Researcher: A surface that mixes greasy and charged side chains poses a chemical problem: a binder must cover the first without stranding the second away from water. Here that surface belongs to a peptidase A2 domain-containing protein from the TACK group, possibly just one domain of it.

The target sequence is: MLESYVLGDFLGIVRAKVVLRGLRGSKECTALVDTGASTSVVDEDMAEVIGIMRTNRRKSLVSATGHRLEGEVIIIKELDIEGEILDYEKALMVKLSDEVRSTLRKLNVDDSVIIGLATVELAGFLPDTTTGRLRKVELFLLSASDNAMHAP

The starting minibinder, 72 residues long, is: PPSLEEIFTEEDLREILALRSGNPELDLDEDSPESPEEQFERALQDPAMQAQIERWRALKARVLAAFKRARQ

Computed backbone of the complex, before any changes:
């Protein structure tokens, strides 16, 4: 069961390549996609390094691992997920515990970023647990808008 | 991949297009004596920027509702 090709693609685990671009810097990493988390989560220390905007609102959520995470709602200037750009993306800034960080590292993902389902869907993806990656939803109807009715 | 008709109505797709084309722009001035954080916070005090962000939030909510309807 711990075959070499299975270790990197644990059943039910979805990962995504992301670039978080803040006001002062950026962070590129591979992050866990947590379909049980509605909102993306970023670690407090990392968020301070890249520069984020605070909203002065606090929230909590429960992750797919069952951990309750509490923090401040922030806005990230730009979130690039698998090449799709989301501007002013909302996230929860949390001081992640050593336990949570260790769990993320064991999954071979960054220990400071968790991507929530809303971020995945806004970028036009669906999580695919059989491949461990995101699958792009085809939006070719948007490109066909050039053939739409003329402007009013 | 899932069919667009299973995930999105035509109205949903129109809203997604508007979301992508209407993103607020924040041009940070590298020559400014203000820090990037100060420039960003000042821009967010602008009622026009606040209105764009709220419109963005509303559009995002409609996109997420479309995905929710497509899922159990």
């Amino acid at each position: 069961m711990l075959e070499s090709y299975v270790l990197g693609d644990f059943l039910g685990i979805v990962r995504a390549k992301v670039v978080l671009r803040g006001l002062r810097g950026s962070k590129e990493c591979t992050a866990l996609v947590d379909t049980g988390a509605s909102t993306s989560v970023v670690d407090e220390d990392m968020a301070e390094v890249i520069g984020i905007m605070r909203t002065n609102r606090r929230k909590s959520l429960v992750s797919a691992t069952g951990h309750r995470l509490e923090g401040e709602v922030i806005i990230i200037k730009e979130l690039d997920i698998e090449g799709e750009i989301l501007d002013y993306e909302k996230a929860l800034m949390v001081k992640l515990s050593d336990e949570v960080r260790s769990t993320l590292r064991k999954l071979n993902v960054d220990d400071s970023v968790i991507i929530g389902l809303a971020t995945v869907e806004l970028a036009g993806f669906l999580p695919d647990t059989t491949t461990g990656r995101l699958r792009k939803v085809e939006l070719f109807l948007l490109s066909a808008s050039d053939n739409a009715m003329h402007a009013p | 991949p899932p069919s667009l008709e299973e995930i999105f109505t035509e109205e949903d797709l129109r809203e997604i297009l508007a979301l992508r084309s209407g993103n607020p722009e924040l041009d940070l001035d590298e020559d400014s004596p203000e820090s990037p954080e100060e420039q960003f916070e000042r821009a967010l005090q602008d009622p026009a920027m606040q209105a764009q962000i709220e419109r963005w939030r509303a559009l995002k909510a409609r996109v997420l509702a479309a995905f929710k309807r497509a899922r159990q």

Modeller: Every structure and every effect on binding here is a computational judgement, not a measurement. The starting design has no reliable pose on the target. Each candidate edits the binder and is compared with the parent sequence, the best design so far.

Researcher: Is E37->Q/F67->L a predicted upgrade or downgrade for binding?

Modeller: A downgrade. Binder helix 2 loses a charge and helix 3 an aromatic ring. Neither version docks convincingly, so contacts cannot explain the difference.

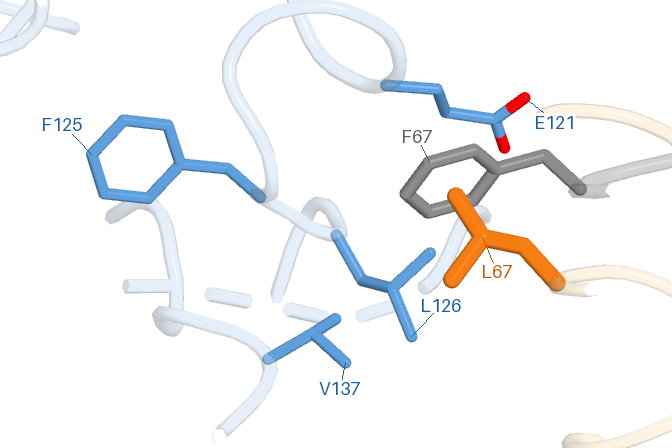
F67->L near target E121, F125, L126 and V137, with the old side chain gray, the new one orange and target residues blue. These views use one predicted model apiece and draw its polar contacts as dashes; the description keeps to bonds found in a majority of the models.

Researcher: How does L13->Y/R57->Q compare with the parent sequence in predicted affinity?

Modeller: It outperforms it, and a defined pose appears. Y13 in helix 1 rests against target L139 and F140. Q57 in helix 3 hydrogen-bonds to the target's Y88 backbone and lies along K90, where an arginine might be repelled. Either edit could be responsible, and both carry forward.

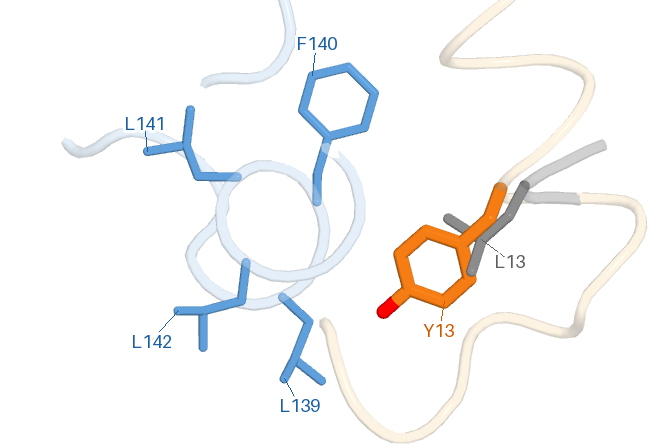
L13->Y with target L139, F140, L141 and L142.

Researcher: Does K60->R weaken predicted binding?

Modeller: Yes, it does. K60 in helix 3 hydrogen-bonds to the backbone of target D87 and Y88, pairs with E89 and touches L122. Arginine keeps the charge, yet the pose becomes uncertain. Its broader tip may not fit that arrangement in this parent sequence.

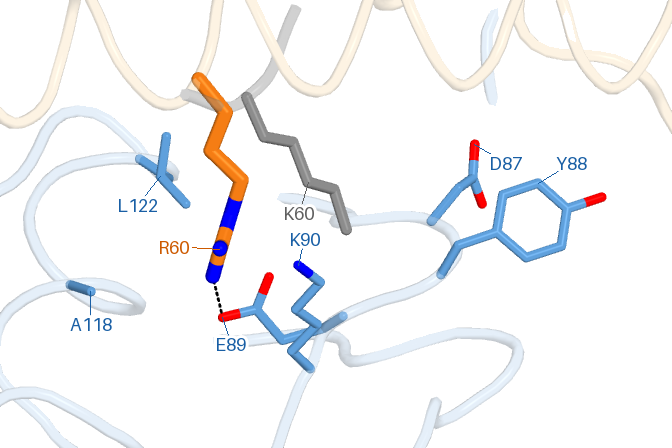
K60->R with target D87, Y88, E89, K90, A118 and L122.

Researcher: Is E5->P/F8->S an upgrade or a downgrade in the predictions?

Modeller: A downgrade, with no dependable pose. Binder loop residue E5 lies against target V137 and L139 and hydrogen-bonds to the E138 backbone, while F8 makes no stable contact. Proline could disturb that loop, or serine could deprive the binder of internal packing.

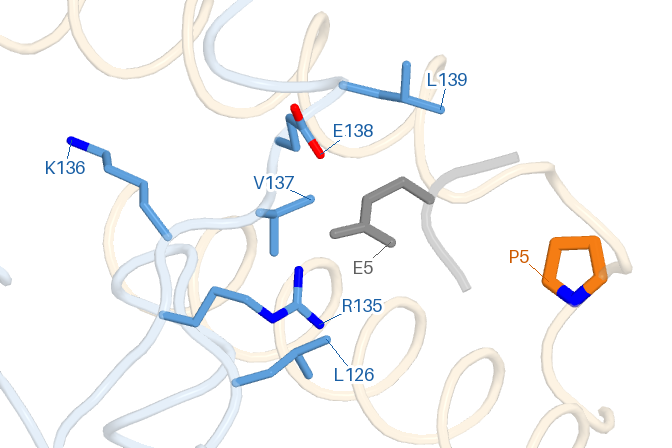
E5->P laid onto the earlier pose, with target L126 and R135 through L139.

Researcher: How does P1->Y compare in expected affinity?

Modeller: It matches the parent sequence closely and is not kept. The terminal proline has no lasting contact, whereas tyrosine hydrogen-bonds to target E121 and touches L126. Binder W56 also meets target Y88. Added contacts need not bring a predicted gain.

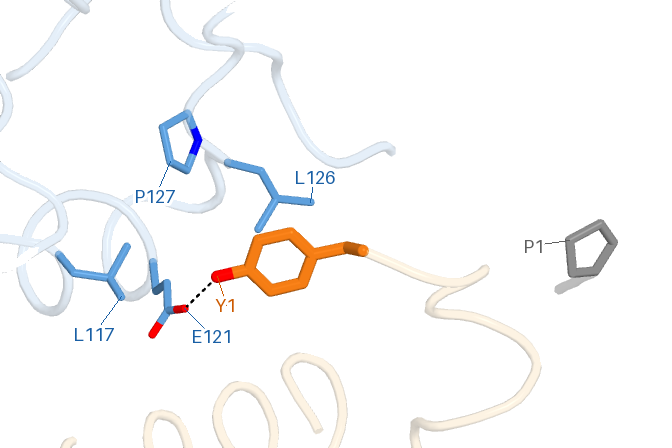
P1->Y, the old binder laid onto the new pose, with target L117, E121, L126 and P127.

Researcher: Does N23->P/E37->Q/L64->V make a weaker binder in the models?

Modeller: No, a much stronger one, and all three edits carry forward. Binder loop residue N23 only grazes target D87, while proline sits against both D87 and Y88 and may stiffen the loop. Q37 trades a salt bridge with target R24 for a hydrogen bond to the L23 backbone. V64, like leucine, contacts target A118 and L122.

Binder F40 and W56 gain contacts with target K77 and Y88, while binder I16, R20 and F67 lose theirs with F140, I85 and L126. No single edit can take the credit.

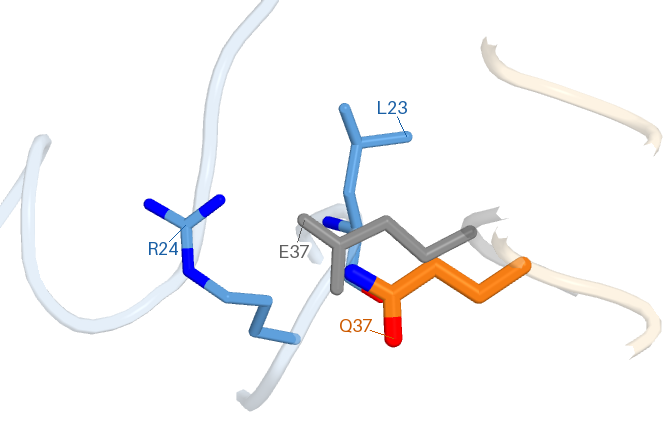
E37->Q, the old binder laid onto the new pose, with target L23 and R24.

Researcher: Is P23->H/F67->H a computed upgrade or downgrade?

Modeller: A large downgrade, and the pose is no longer reliable. Proline's fit against target D87 and Y88 goes, as does phenylalanine's against E121. Histidine is more polar than either and may replace their nonpolar surfaces poorly.

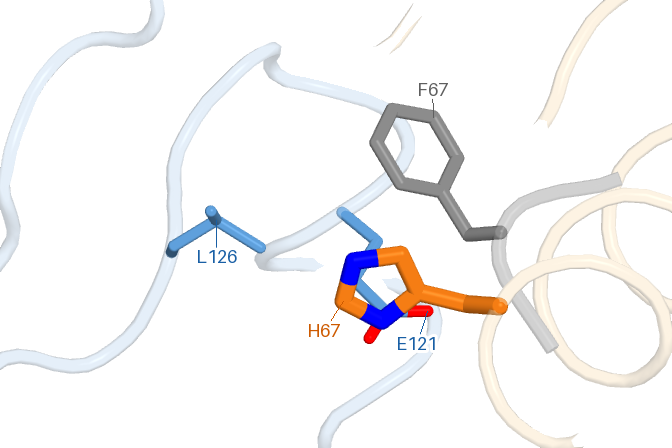
F67->H with target E121 and L126.

Researcher: How does predicted affinity fare with E54->L/F67->L?

Modeller: It falls far short of the parent sequence. E54 in helix 3 merely brushes target R57, and leucine there finds no partner. L67 still touches target E121 and adds F140. Binder E5 and I53 gain target M149 and M53, while binder R71 leaves L117. These exchanges do not clearly explain the drop.

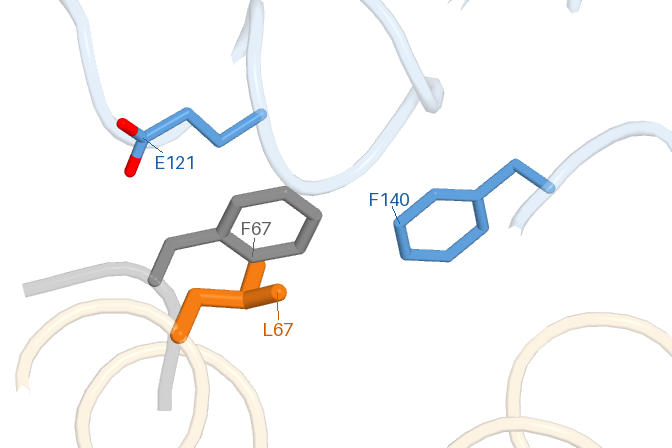
F67->L with target E121 and F140.

Researcher: Does Q37->D weaken modelled binding?

Modeller: No, it strengthens it, and D37 enters the parent sequence. Glutamine's contacts with target L23 give way to a salt bridge with K77. Binder E41 also pairs with target R24, and binder I16 moves from target L139 to F140. The likely benefit is that each of these two basic target residues now has an acidic partner.

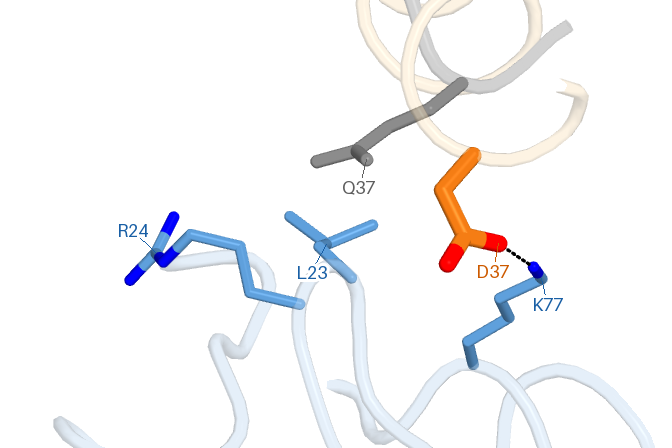
Q37->D with target L23, R24 and K77.

Researcher: Is L44->Y/K60->R expected to be an upgrade or a downgrade?

Modeller: A steep downgrade, with no trustworthy pose. L44 in helix 2 nestles against target L23 and M53, where tyrosine may be too bulky. K60's bonds to target D87, Y88 and E89 are also at stake, so the blame cannot be divided.

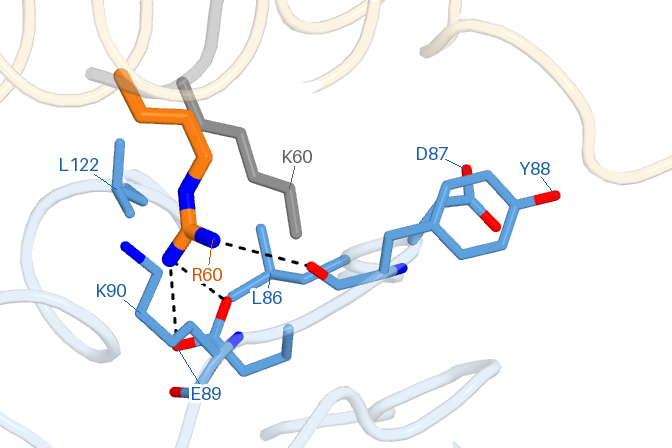
K60->R with target L86, D87, Y88, E89, K90 and L122.

Researcher: How does K60->R/V64->L compare in computed affinity?

Modeller: It outperforms the parent sequence, and both edits are kept. R60 gives up lysine's backbone hydrogen bonds but retains target E89 and L122 and adds K90. L64 still contacts target A118 and L122, and binder F67 now reaches L122 too.

Closer packing around L122 may help. However, leucine is also present at 64 when K60->R alone loses ground, so arginine's effect seems to depend on the wider interface, including binder positions 23 and 37.

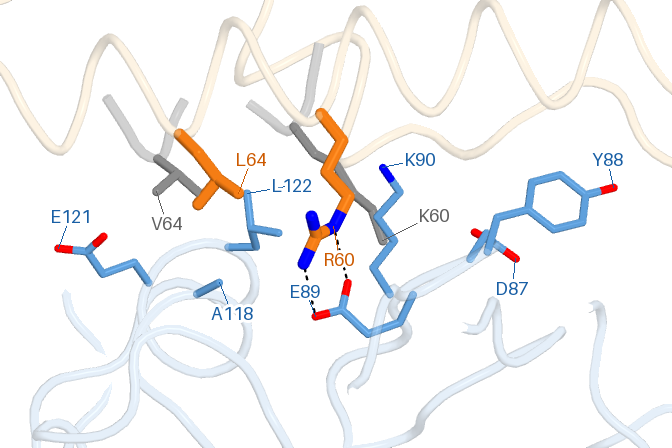
K60->R/V64->L with target D87 through K90, A118, E121 and L122.

Researcher: Does D37->V make predicted binding weaker?

Modeller: Yes, far weaker, and the pose becomes doubtful. Valine cannot replace aspartate's salt bridge with target K77, which suggests that this position needs a polar side chain.

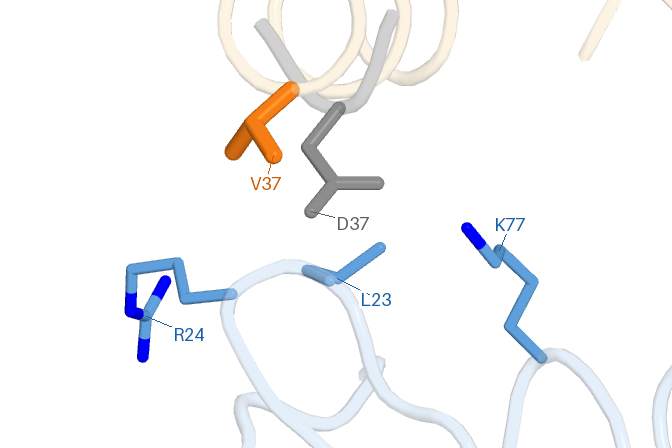
D37->V laid onto the earlier pose, with target L23, R24 and K77.

Researcher: Is G22->A/R60->I a modelled upgrade or downgrade?

Modeller: A large downgrade. Binder loop residue G22 skims target D87, while alanine makes no regular contact. I60 keeps target L122 but loses E89 and K90. The pose shifts: binder P24 meets target Y88, D37 switches from target K77 to R24, and F40 leaves K77 and Y88. The lost charge or a less flexible loop could be responsible.

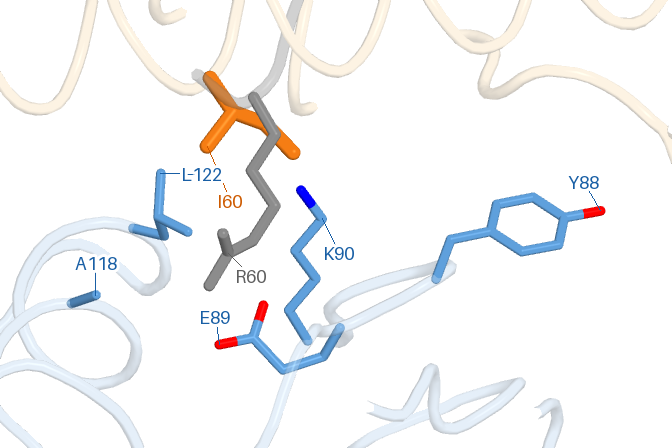
R60->I with target Y88, E89, K90, A118 and L122.

Researcher: How does L4->A compare in predicted affinity?

Modeller: It falls well short, with no settled pose. L4, in the binder's opening loop, has no consistent target contact, so the interface offers no explanation. It may support the binder's own fold.

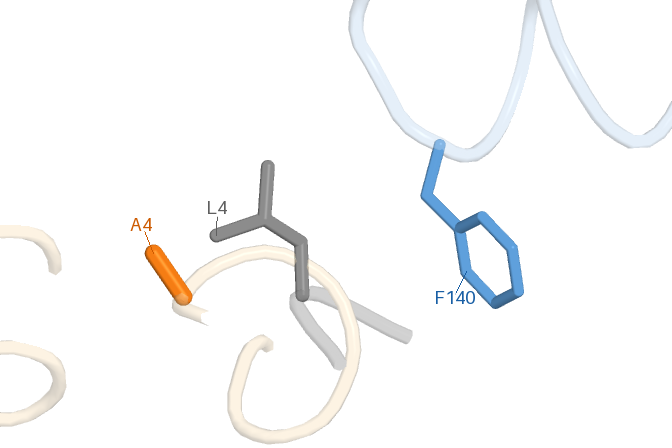
L4->A laid onto the earlier pose, with target F140.

Researcher: Does L17->M/E41->Y weaken expected binding?

Modeller: Yes, greatly. Neither residue at 17 in helix 1 holds a target contact. E41 in helix 2 lies on target L23 and pairs with R24, and tyrosine does neither. Binder F67 also loses target L122. The missing salt bridge is a plausible cause, though the edits come together.

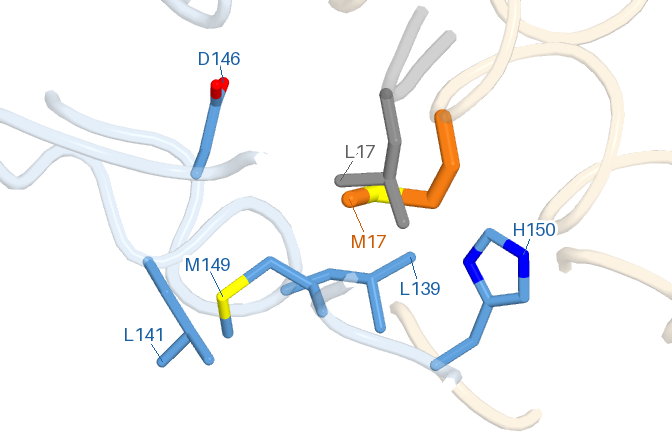
L17->M with target L139, L141, D146, M149 and H150.

Researcher: Is R20->A/D37->Y/F40->H a predicted upgrade or downgrade?

Modeller: A severe downgrade, leaving the pose unresolved. Removing R20 from helix 1 could ease repulsion with target K136. But D37's salt bridge to target K77 also goes, along with the F40 ring that spans target L23, K77 and Y88. Those losses may outweigh any relief.

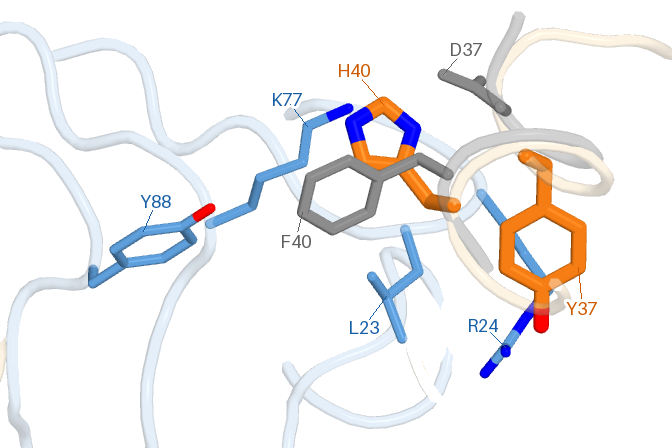
D37->Y/F40->H laid onto the earlier pose, with target L23, R24, K77 and Y88.

Researcher: How does E41->Q compare in modelled affinity?

Modeller: It falls far below the parent sequence. Glutamine is similar in size but neutral, and it leaves target L23 and R24 for M53. The binder shifts: F40 trades target L23 and K77 for M53, L44 loses L23, and R20 hydrogen-bonds to the target's L122 backbone. This single edit suggests that the charge holds helix 2 in position.

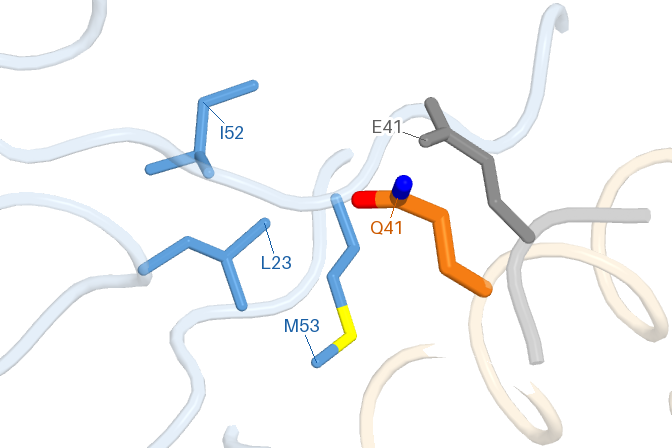
E41->Q, the old binder laid onto the new pose, with target L23, I52 and M53.

Researcher: Does E5->Q/Y13->D weaken computed binding?

Modeller: No, it is about unchanged, and the parent sequence stays. By now neither E5 nor Y13 keeps a firm target contact, and their replacements only graze target S143 and L142. Y13's earlier packing appears dispensable in this pose.

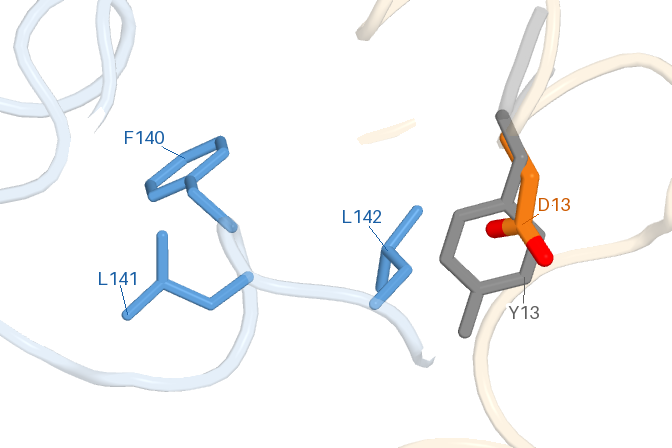
Y13->D with target F140, L141 and L142.

Researcher: Is F67->R an upgrade or a downgrade for predicted binding?

Modeller: A large downgrade, with no convincing pose. F67 covers target E121 and L122. Arginine could in principle pair with E121, but it is probably a poor substitute for the ring against L122.

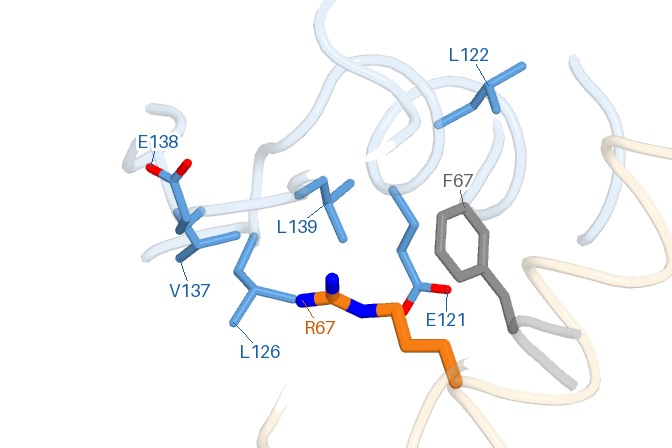
F67->R with target E121, L122, L126, V137, E138 and L139.

Researcher: Which design comes out best overall?

Modeller: The K60->R/V64->L candidate. Relative to the start it carries L13->Y/N23->P/E37->D/R57->Q/K60->R, with leucine restored at 64. It is predicted to bind far better than the start, through a confidently modelled interface.

Its sequence is: PPSLEEIFTEEDYREILALRSGPPELDLDEDSPESPDEQFERALQDPAMQAQIERWQALRARVLAAFKRARQ

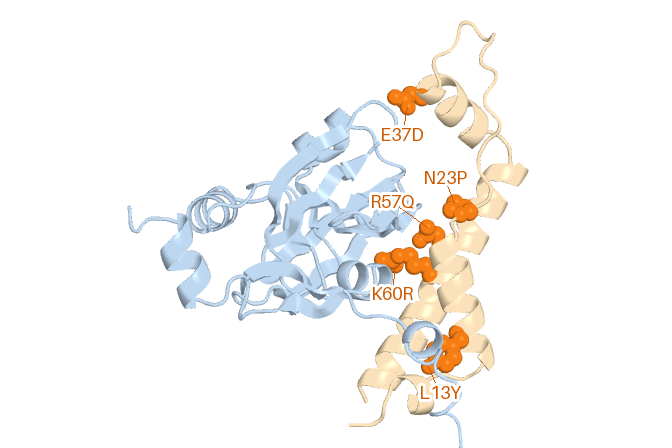
The final complex, target pale blue and binder pale orange, with side chains that differ from the start as orange spheres.

Researcher: What does this target want from a binder?

Modeller: On helix 2, the predictions favor acids at 37 and 41, facing target K77 and R24. Alongside them, hydrophobic F40 and L44 cover target L23 and reach Y88 and M53 respectively. Binder P23, I53 and W56 gather around target Y88, while W56 and Q57 hydrogen-bond to the target backbone at D87 and Y88.

Further along helix 3, they favor a positive charge at 60 for target E89, with the choice of lysine or arginine depending on context. Nonpolar V63, L64 and F67 cover target L122, and R71 pairs with E121.

They argue against valine at 37, neutralizing 41, replacing the ring at 67 with arginine, and trimming L4, even though it makes no steady contact with the target.